A minibinder against a Dabb family protein

The design is a 92-residue minibinder set against a Dabb family protein from Streptosporangium, whose sequence here may be a single domain. All structures and binding effects described are predicted by computer, and none has been measured.

Target sequence: MLRHVVMFRWRDDATDERIDAFLGGLRELLAADPYVRAHTFGVNSGKDPDNYDFALVADFDSYDDYLAYEATPAHDAFVARYASHVVGQRTAVQHPFREPT

Starting binder sequence: MRRLTSEDIRRLLRALEEAEAEPPPGISAEKLRAIREEFEKFAEKAAKGPLSKEELRDLLELLVREKRPFYLFPLKGAGEEASKLVEIVQAQ

In silico complex, binder last:
Amino acid sequence: MLRHVVMFRWRDDATDERIDAFLGGLRELLAADPYVRAHTFGVNSGKDPDNYDFALVADFDSYDDYLAYEATPAHDAFVARYASHVVGQRTAVQHPFREPT
Amino acid sequence: MRRLTSEDIRRLLRALEEAEAEPPPGISAEKLRAIREEFEKFAEKAAKGPLSKEELRDLLELLVREKRPFYLFPLKGAGEEASKLVEIVQAQ
């Protein structure tokens, strides 16, 4: 299986309204997506000032399914409509993993 | 079925060249040129003959990676051309 981990730091001009819209749009994207097997996301609740503001973890059966997810028109629309208004910095990793027996 | 051609890639190259001439805030002309040069390699290969399955996978991976900034910093027309090209590649 493949695990996609992405973290964002918000833009300085990102508003709470736009962040809420982003979170709602992401929920809808992931709920409708045929490739994502499991996901979790949330805003930072930690106290370290160096923390990023947001994280998503999404699991796929394969790297090809991860690519198919990012290739969808729905993903493009999500980025253009929501992410572009709030994402200041992005960092990510994709790593293989095996489910525990 | 419709085969991927060099011209399909060249439509994206033209949009990137236009963006390179007047870069939007957040992305440099130098970075846009580097991205365009990556796609030029595939256009040259496609002009010589059909891309292999491995070359199509490599092109798809490049497209998926690079179209995200095309929509984030919106490059006029580049995101749409990249998405059209994804559909063509996925149909191969």

The binder lays its third helix along a largely helical face of the target. At one end, binder R57 forms a salt bridge with target D64, and binder E61 hydrogen bonds to target Y63 while resting against it and L67. Binder V64 sits on target L67, E70 and A71. Binder K67 pairs with target D76, touches A71 and hydrogen bonds to the backbone of E70, whose side chain pairs with binder R68. Further along, binder Y71 covers target D76, V79 and A80, and binder L72 covers target V79, A83 and S84. From the fourth helix, binder S83 hydrogen bonds to target D76. Every mutation below is in the binder, and each candidate is built from the best design so far and compared with it.

With K41R and V64I installed, the first candidate is predicted to be an equivalent binder. Position 41, in the second helix, has no lasting contact with the target as either residue. Isoleucine at 64 meets target L67, E70 and A71 just as valine does. Both are hydrophobic and branched at the beta carbon, and the site appears to accept the extra carbon without rewarding it. The starting design stays.

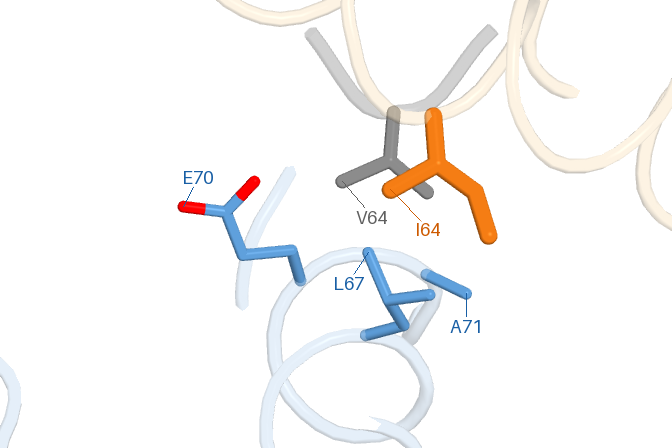
V64I beside target L67, E70 and A71, with the old side chain gray, the new one orange and the target's residues blue. Only one of the repeated predictions is pictured each time, with dashes for its possible hydrogen bonds; the text follows the consensus of the predictions, so the two can differ.

The pair R68N and Q90N is predicted to reduce affinity. Binder R68 pairs with target E70 and lies against target R90 despite their like charges, while binder Q90, in the fourth helix, only grazes target A71. The candidate has no reliable modelled placement, so its new contacts are unknown. Short, neutral asparagine cannot make arginine's salt bridge, which is a plausible cost.

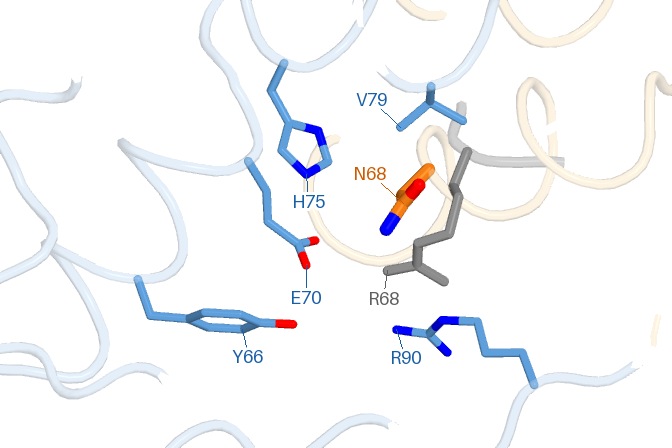
R68N with target Y66, E70, H75, V79 and R90.

Checked by computation, V64H with R68M looks like a large downgrade. Histidine brings a polar ring to valine's mostly nonpolar seat by target L67 and A71, and methionine keeps much of arginine's length but has no charge for target E70. Either could be responsible, and the complex is too uncertain to tell.

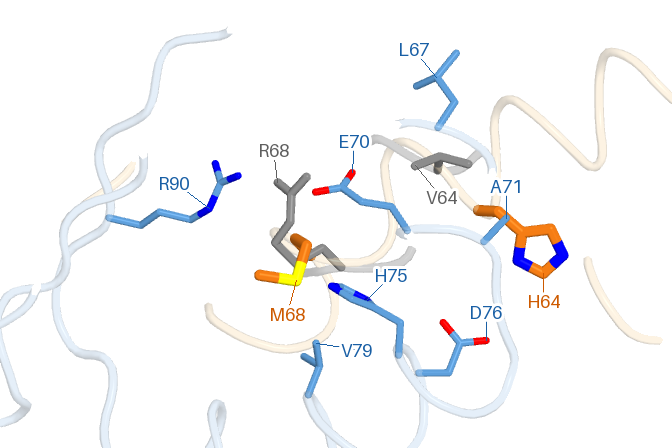
R68M and V64H with target L67, E70, A71, H75, D76, V79 and R90.

Swap in R57K and V64L, and the binder is expected to end up weaker. The changes look mild, yet no dependable binding arrangement emerges. Lysine keeps the charge that faces target D64 but lacks arginine's broad hydrogen-bonding head. Leucine branches farther from the backbone than valine or isoleucine and may fit less well against target L67 and A71.

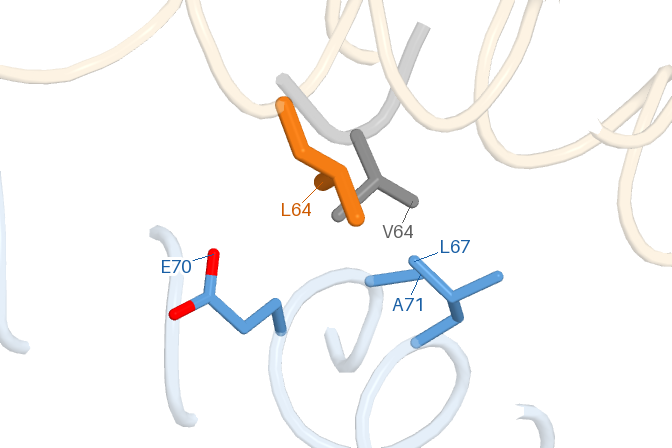
V64L with target L67, E70 and A71.

With M1G and P74G, the prediction is for a superior binder. Both positions lie in loops, and neither holds a contact with the target before or after, so the contacts do not explain the gain. Glycine in place of proline might let the chain relax after the third helix, but that is conjecture. This candidate becomes the best design so far, and both glycines carry forward.

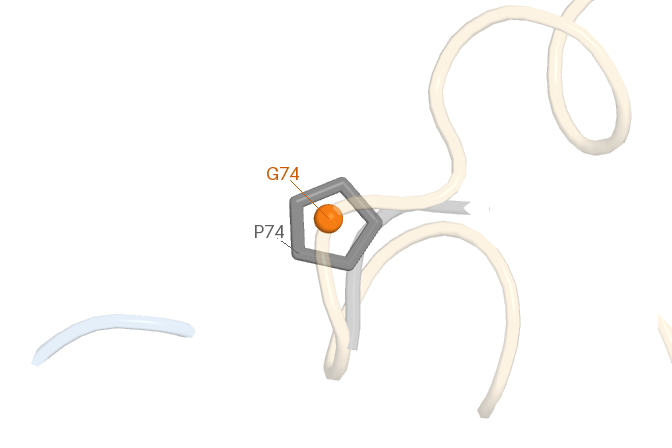
P74G, with no target residue near enough to be drawn.

E61Q together with V86F is computed to be strongly affinity-reducing. In the best design so far, binder E61 rests on target L67, and binder V86, in the fourth helix, rests on target A71. Glutamine removes a charge with little change of shape, whereas phenylalanine adds a large ring that may crowd the interface. The candidate cannot be placed with confidence, so the cause remains open.

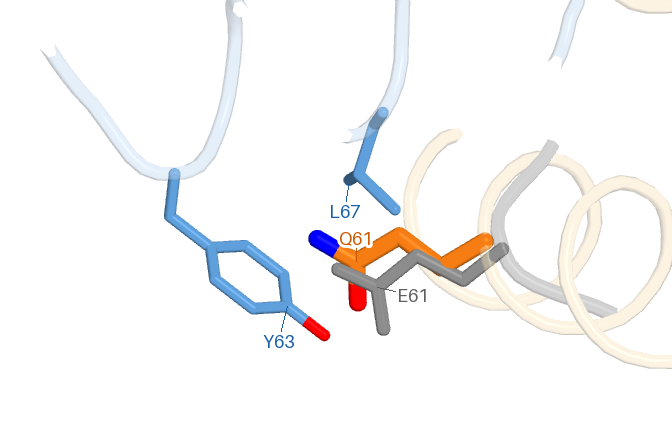
E61Q with target Y63 and L67.

In silico, R57K with V64F looks like a severe downgrade, and its position on the target is uncertain. The lysine facing target D64 is shared with the earlier leucine candidate, which lost less ground against its own parent. This suggests that a ring at binder position 64 is harder still to accommodate against target L67, E70 and A71.

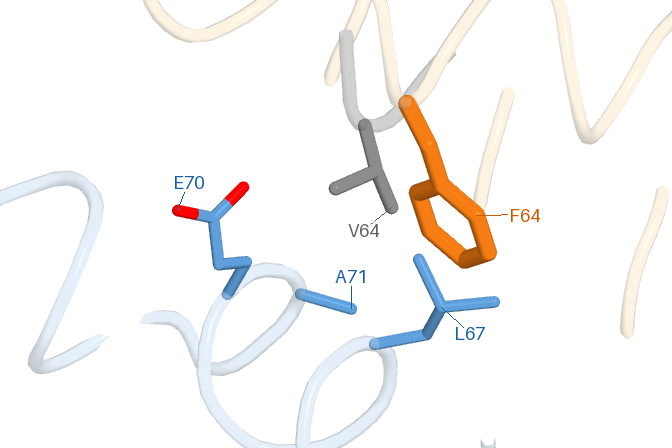
V64F with target L67, E70 and A71.

Introduce S83N and Q90M, and predicted binding becomes much weaker. Binder N83 keeps serine's hydrogen bond to target D76, and binder M90 settles on target A68, where glutamine only brushed A71. Elsewhere, however, binder K67 loses its hydrogen bond to the backbone of target E70 and its packing against D76. One reading is that the mutations disturb this lysine, so that preserving a local bond is not enough.

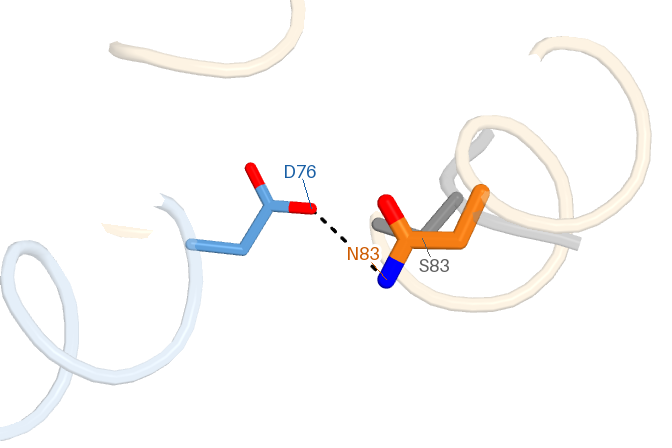
S83N with target D76.

Carrying V64Y and Y71E, the binder is predicted to be far inferior, with no trustworthy pose. Position 64 again receives a ring. Position 71 gives up the aromatic surface that covers target D76, V79 and A80, and takes on a negative charge that would presumably face the aspartate. Both changes are plausible liabilities.

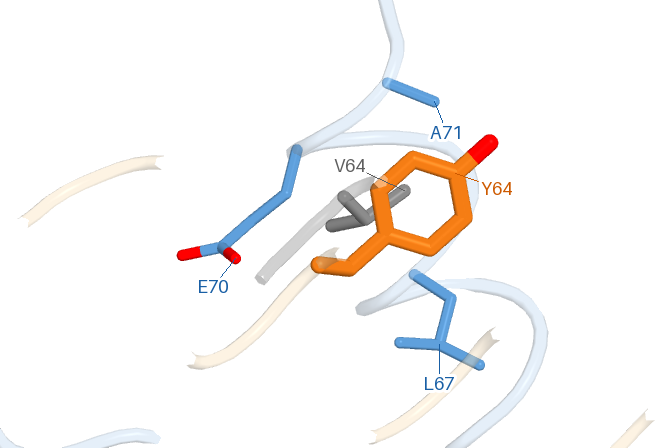
V64Y with target L67, E70 and A71.

The combination of Y71F and K76E is predicted to enhance affinity. Phenylalanine covers target D76, V79 and A80 as tyrosine does, suggesting that the ring does the packing and the hydroxyl is dispensable. Binder position 76, in the fourth helix, reverses its charge but has no steady target contact in either form. The contacts do not reveal which mutation helps. Both are kept in the new best design so far.

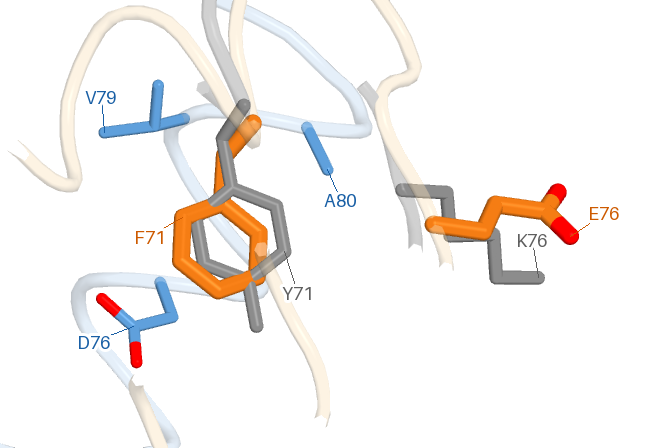
Y71F and K76E, with target D76, V79 and A80.

On computation, P69Q with F71Y looks like an upgrade. The restored tyrosine covers the same target residues, and position 69 stays out of steady contact. Nearby, binder K67 gains packing on target A71, and binder L72 trades target S84 for V87, a more hydrophobic partner. Proline lacks the backbone hydrogen that a helix uses, so replacing it may let the third helix settle, though the mutations are not tested separately. This becomes the best design so far, keeping both glycines and binder E76.

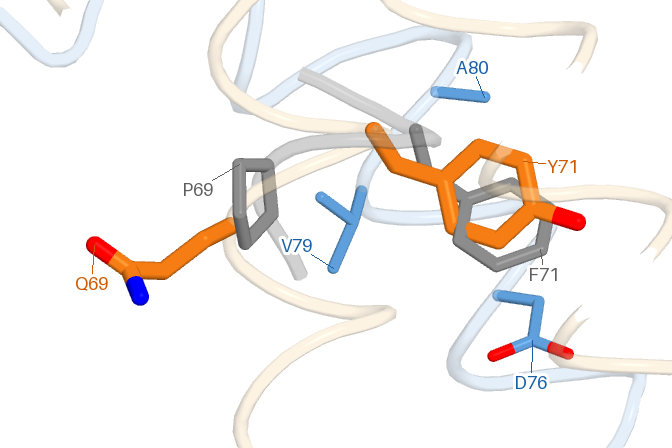
F71Y and P69Q, with target D76, V79 and A80.

Put in E61Y and V64T, and the binder is expected to be much weaker. Binder Y61 still rests on target L67, but T64 loses that leucine and touches only target E70 and A71. Threonine has valine's shape with a hydroxyl in place of a methyl, so the lost contact suggests that this seat needs hydrophobicity as well as shape. The bulk of Y61 may also contribute.

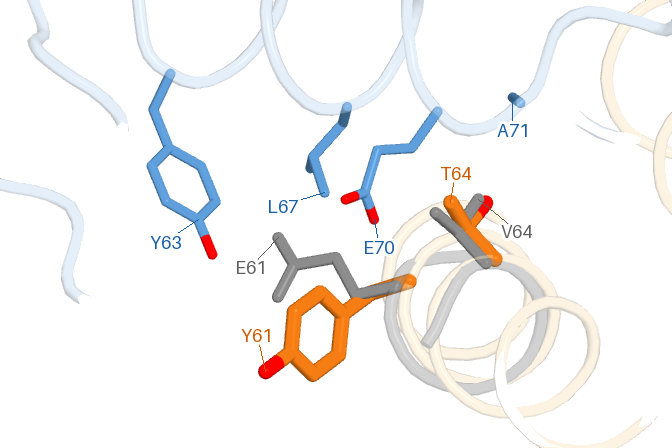
V64T and E61Y, with target Y63, L67, E70 and A71.

With V64I and F73H in place, the model gives an equivalent binder. Isoleucine again reproduces valine's contacts with target L67, E70 and A71, and position 73, in the third helix, has no persistent target contact as either residue. Neither mutation is retained.

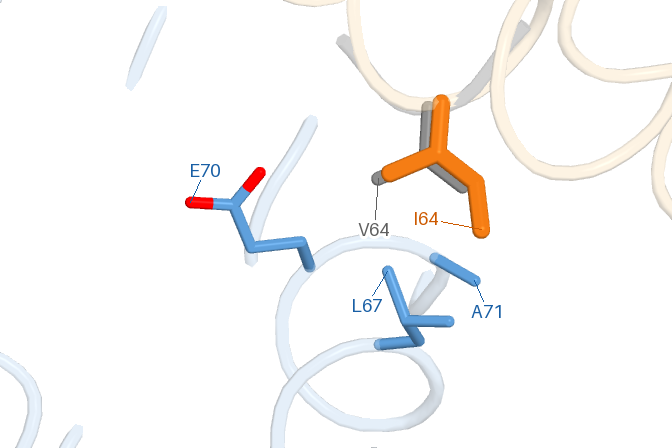
V64I with target L67, E70 and A71.

V64I paired with L72Y is predicted to reduce affinity sharply. The isoleucine keeps its usual contacts. Binder Y72 keeps leucine's contacts with target V79, A83 and V87 and also reaches S84. Since V64I has appeared in two neutral candidates, suspicion falls on the tyrosine, whose rigid, polar-tipped ring may fit this patch poorly even while touching more of it.

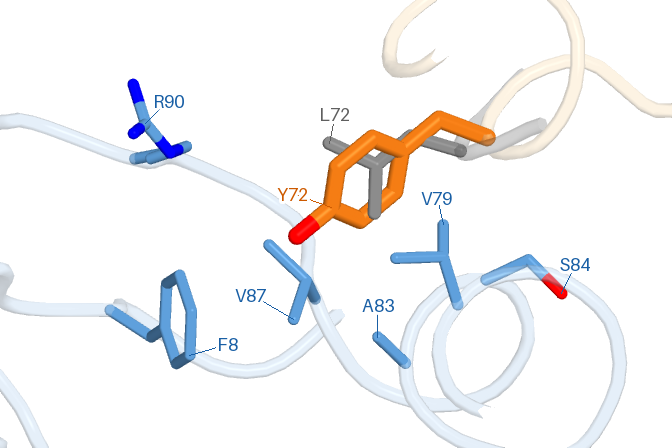
L72Y with target F8, V79, A83, S84, V87 and R90.

Modelled together, R57Q and S83D look like a major downgrade. At binder position 57, the salt bridge to target D64 gives way to a neutral hydrogen bond. At binder position 83, the hydrogen bond to target D76 is replaced by one negative charge close to another. Both changes probably make the binder a poorer match for this acidic surface.

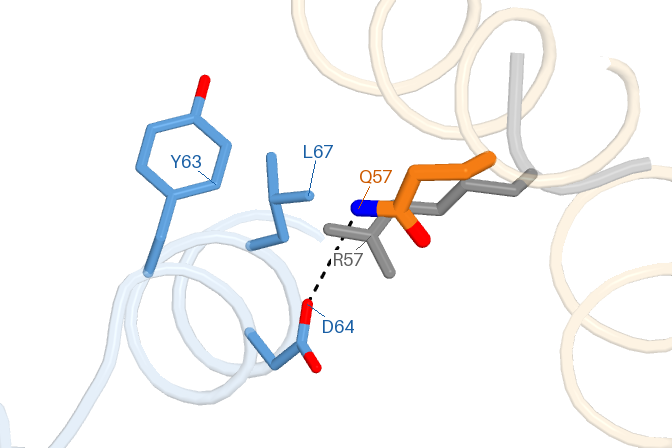
R57Q with target Y63, D64 and L67.

Swap in R68E and V86Y, and predicted binding ends up weaker. Binder E68 forms a salt bridge with target R90 and touches H75, but now sits near the like charge of target E70. Binder Y86 presses on target A71, which valine by now only skims. Meanwhile binder V64 and K67 both lose A71, and K67 loses its bond to the backbone of target E70. The new salt bridge apparently cannot offset these losses, and the candidate is set aside.

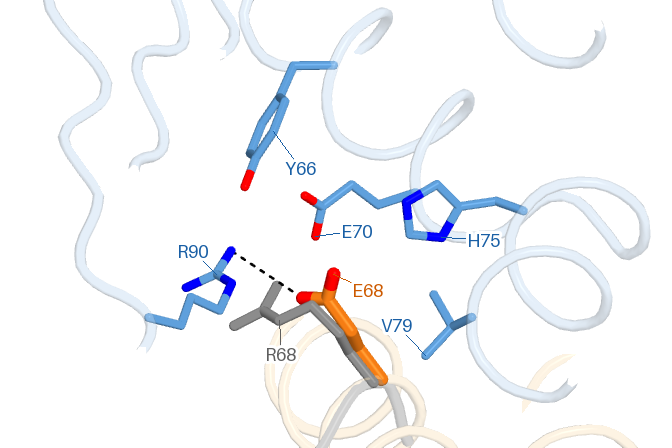
R68E with target Y66, E70, H75, V79 and R90.

The best design overall carries M1G, P69Q, P74G and K76E, with position 71 back to tyrosine. It is predicted to bind far better than the start, through a confidently modelled interface, although none of the changed residues steadily touches the target.

Final binder sequence: GRRLTSEDIRRLLRALEEAEAEPPPGISAEKLRAIREEFEKFAEKAAKGPLSKEELRDLLELLVREKRQFYLFGLEGAGEEASKLVEIVQAQ

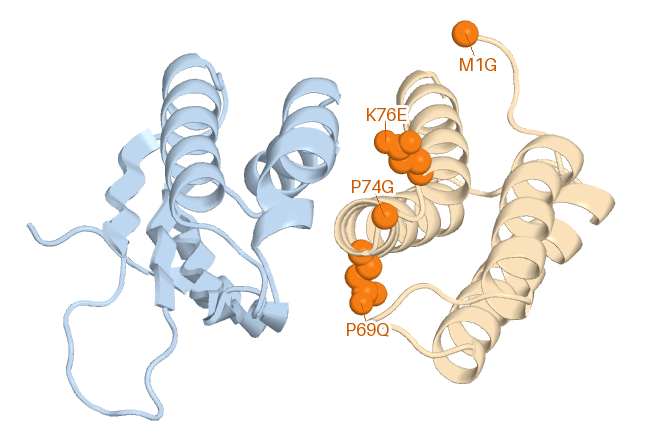
The whole final complex, with the target pale blue, the binder pale orange and side chains that differ from the start as orange spheres.

For this target, the predictions favor positive charges facing its acidic residues: binder R57 at D64, R68 at E70, and K67 at D76, with the lysine also bonding to the backbone of E70. A small, neutral hydrogen-bond donor, binder S83, completes the contact with target D76. They favor a beta-branched hydrophobe, valine or isoleucine, at binder position 64 against target L67 and A71, with binder E61 kept alongside. Binder position 71 suits tyrosine or phenylalanine over target V79 and A80, and position 72 suits leucine over target V79, A83 and V87.

Because mutations come in pairs, the cautions are inferences. The predictions argue against rings, leucine or polar groups at binder position 64, added bulk at 61, 72 or 86, acids facing target E70 or D76, and replacing either interface arginine. With those contacts preserved, they favor looking for gains in the supporting structure, such as the prolines in and just after the binding helix.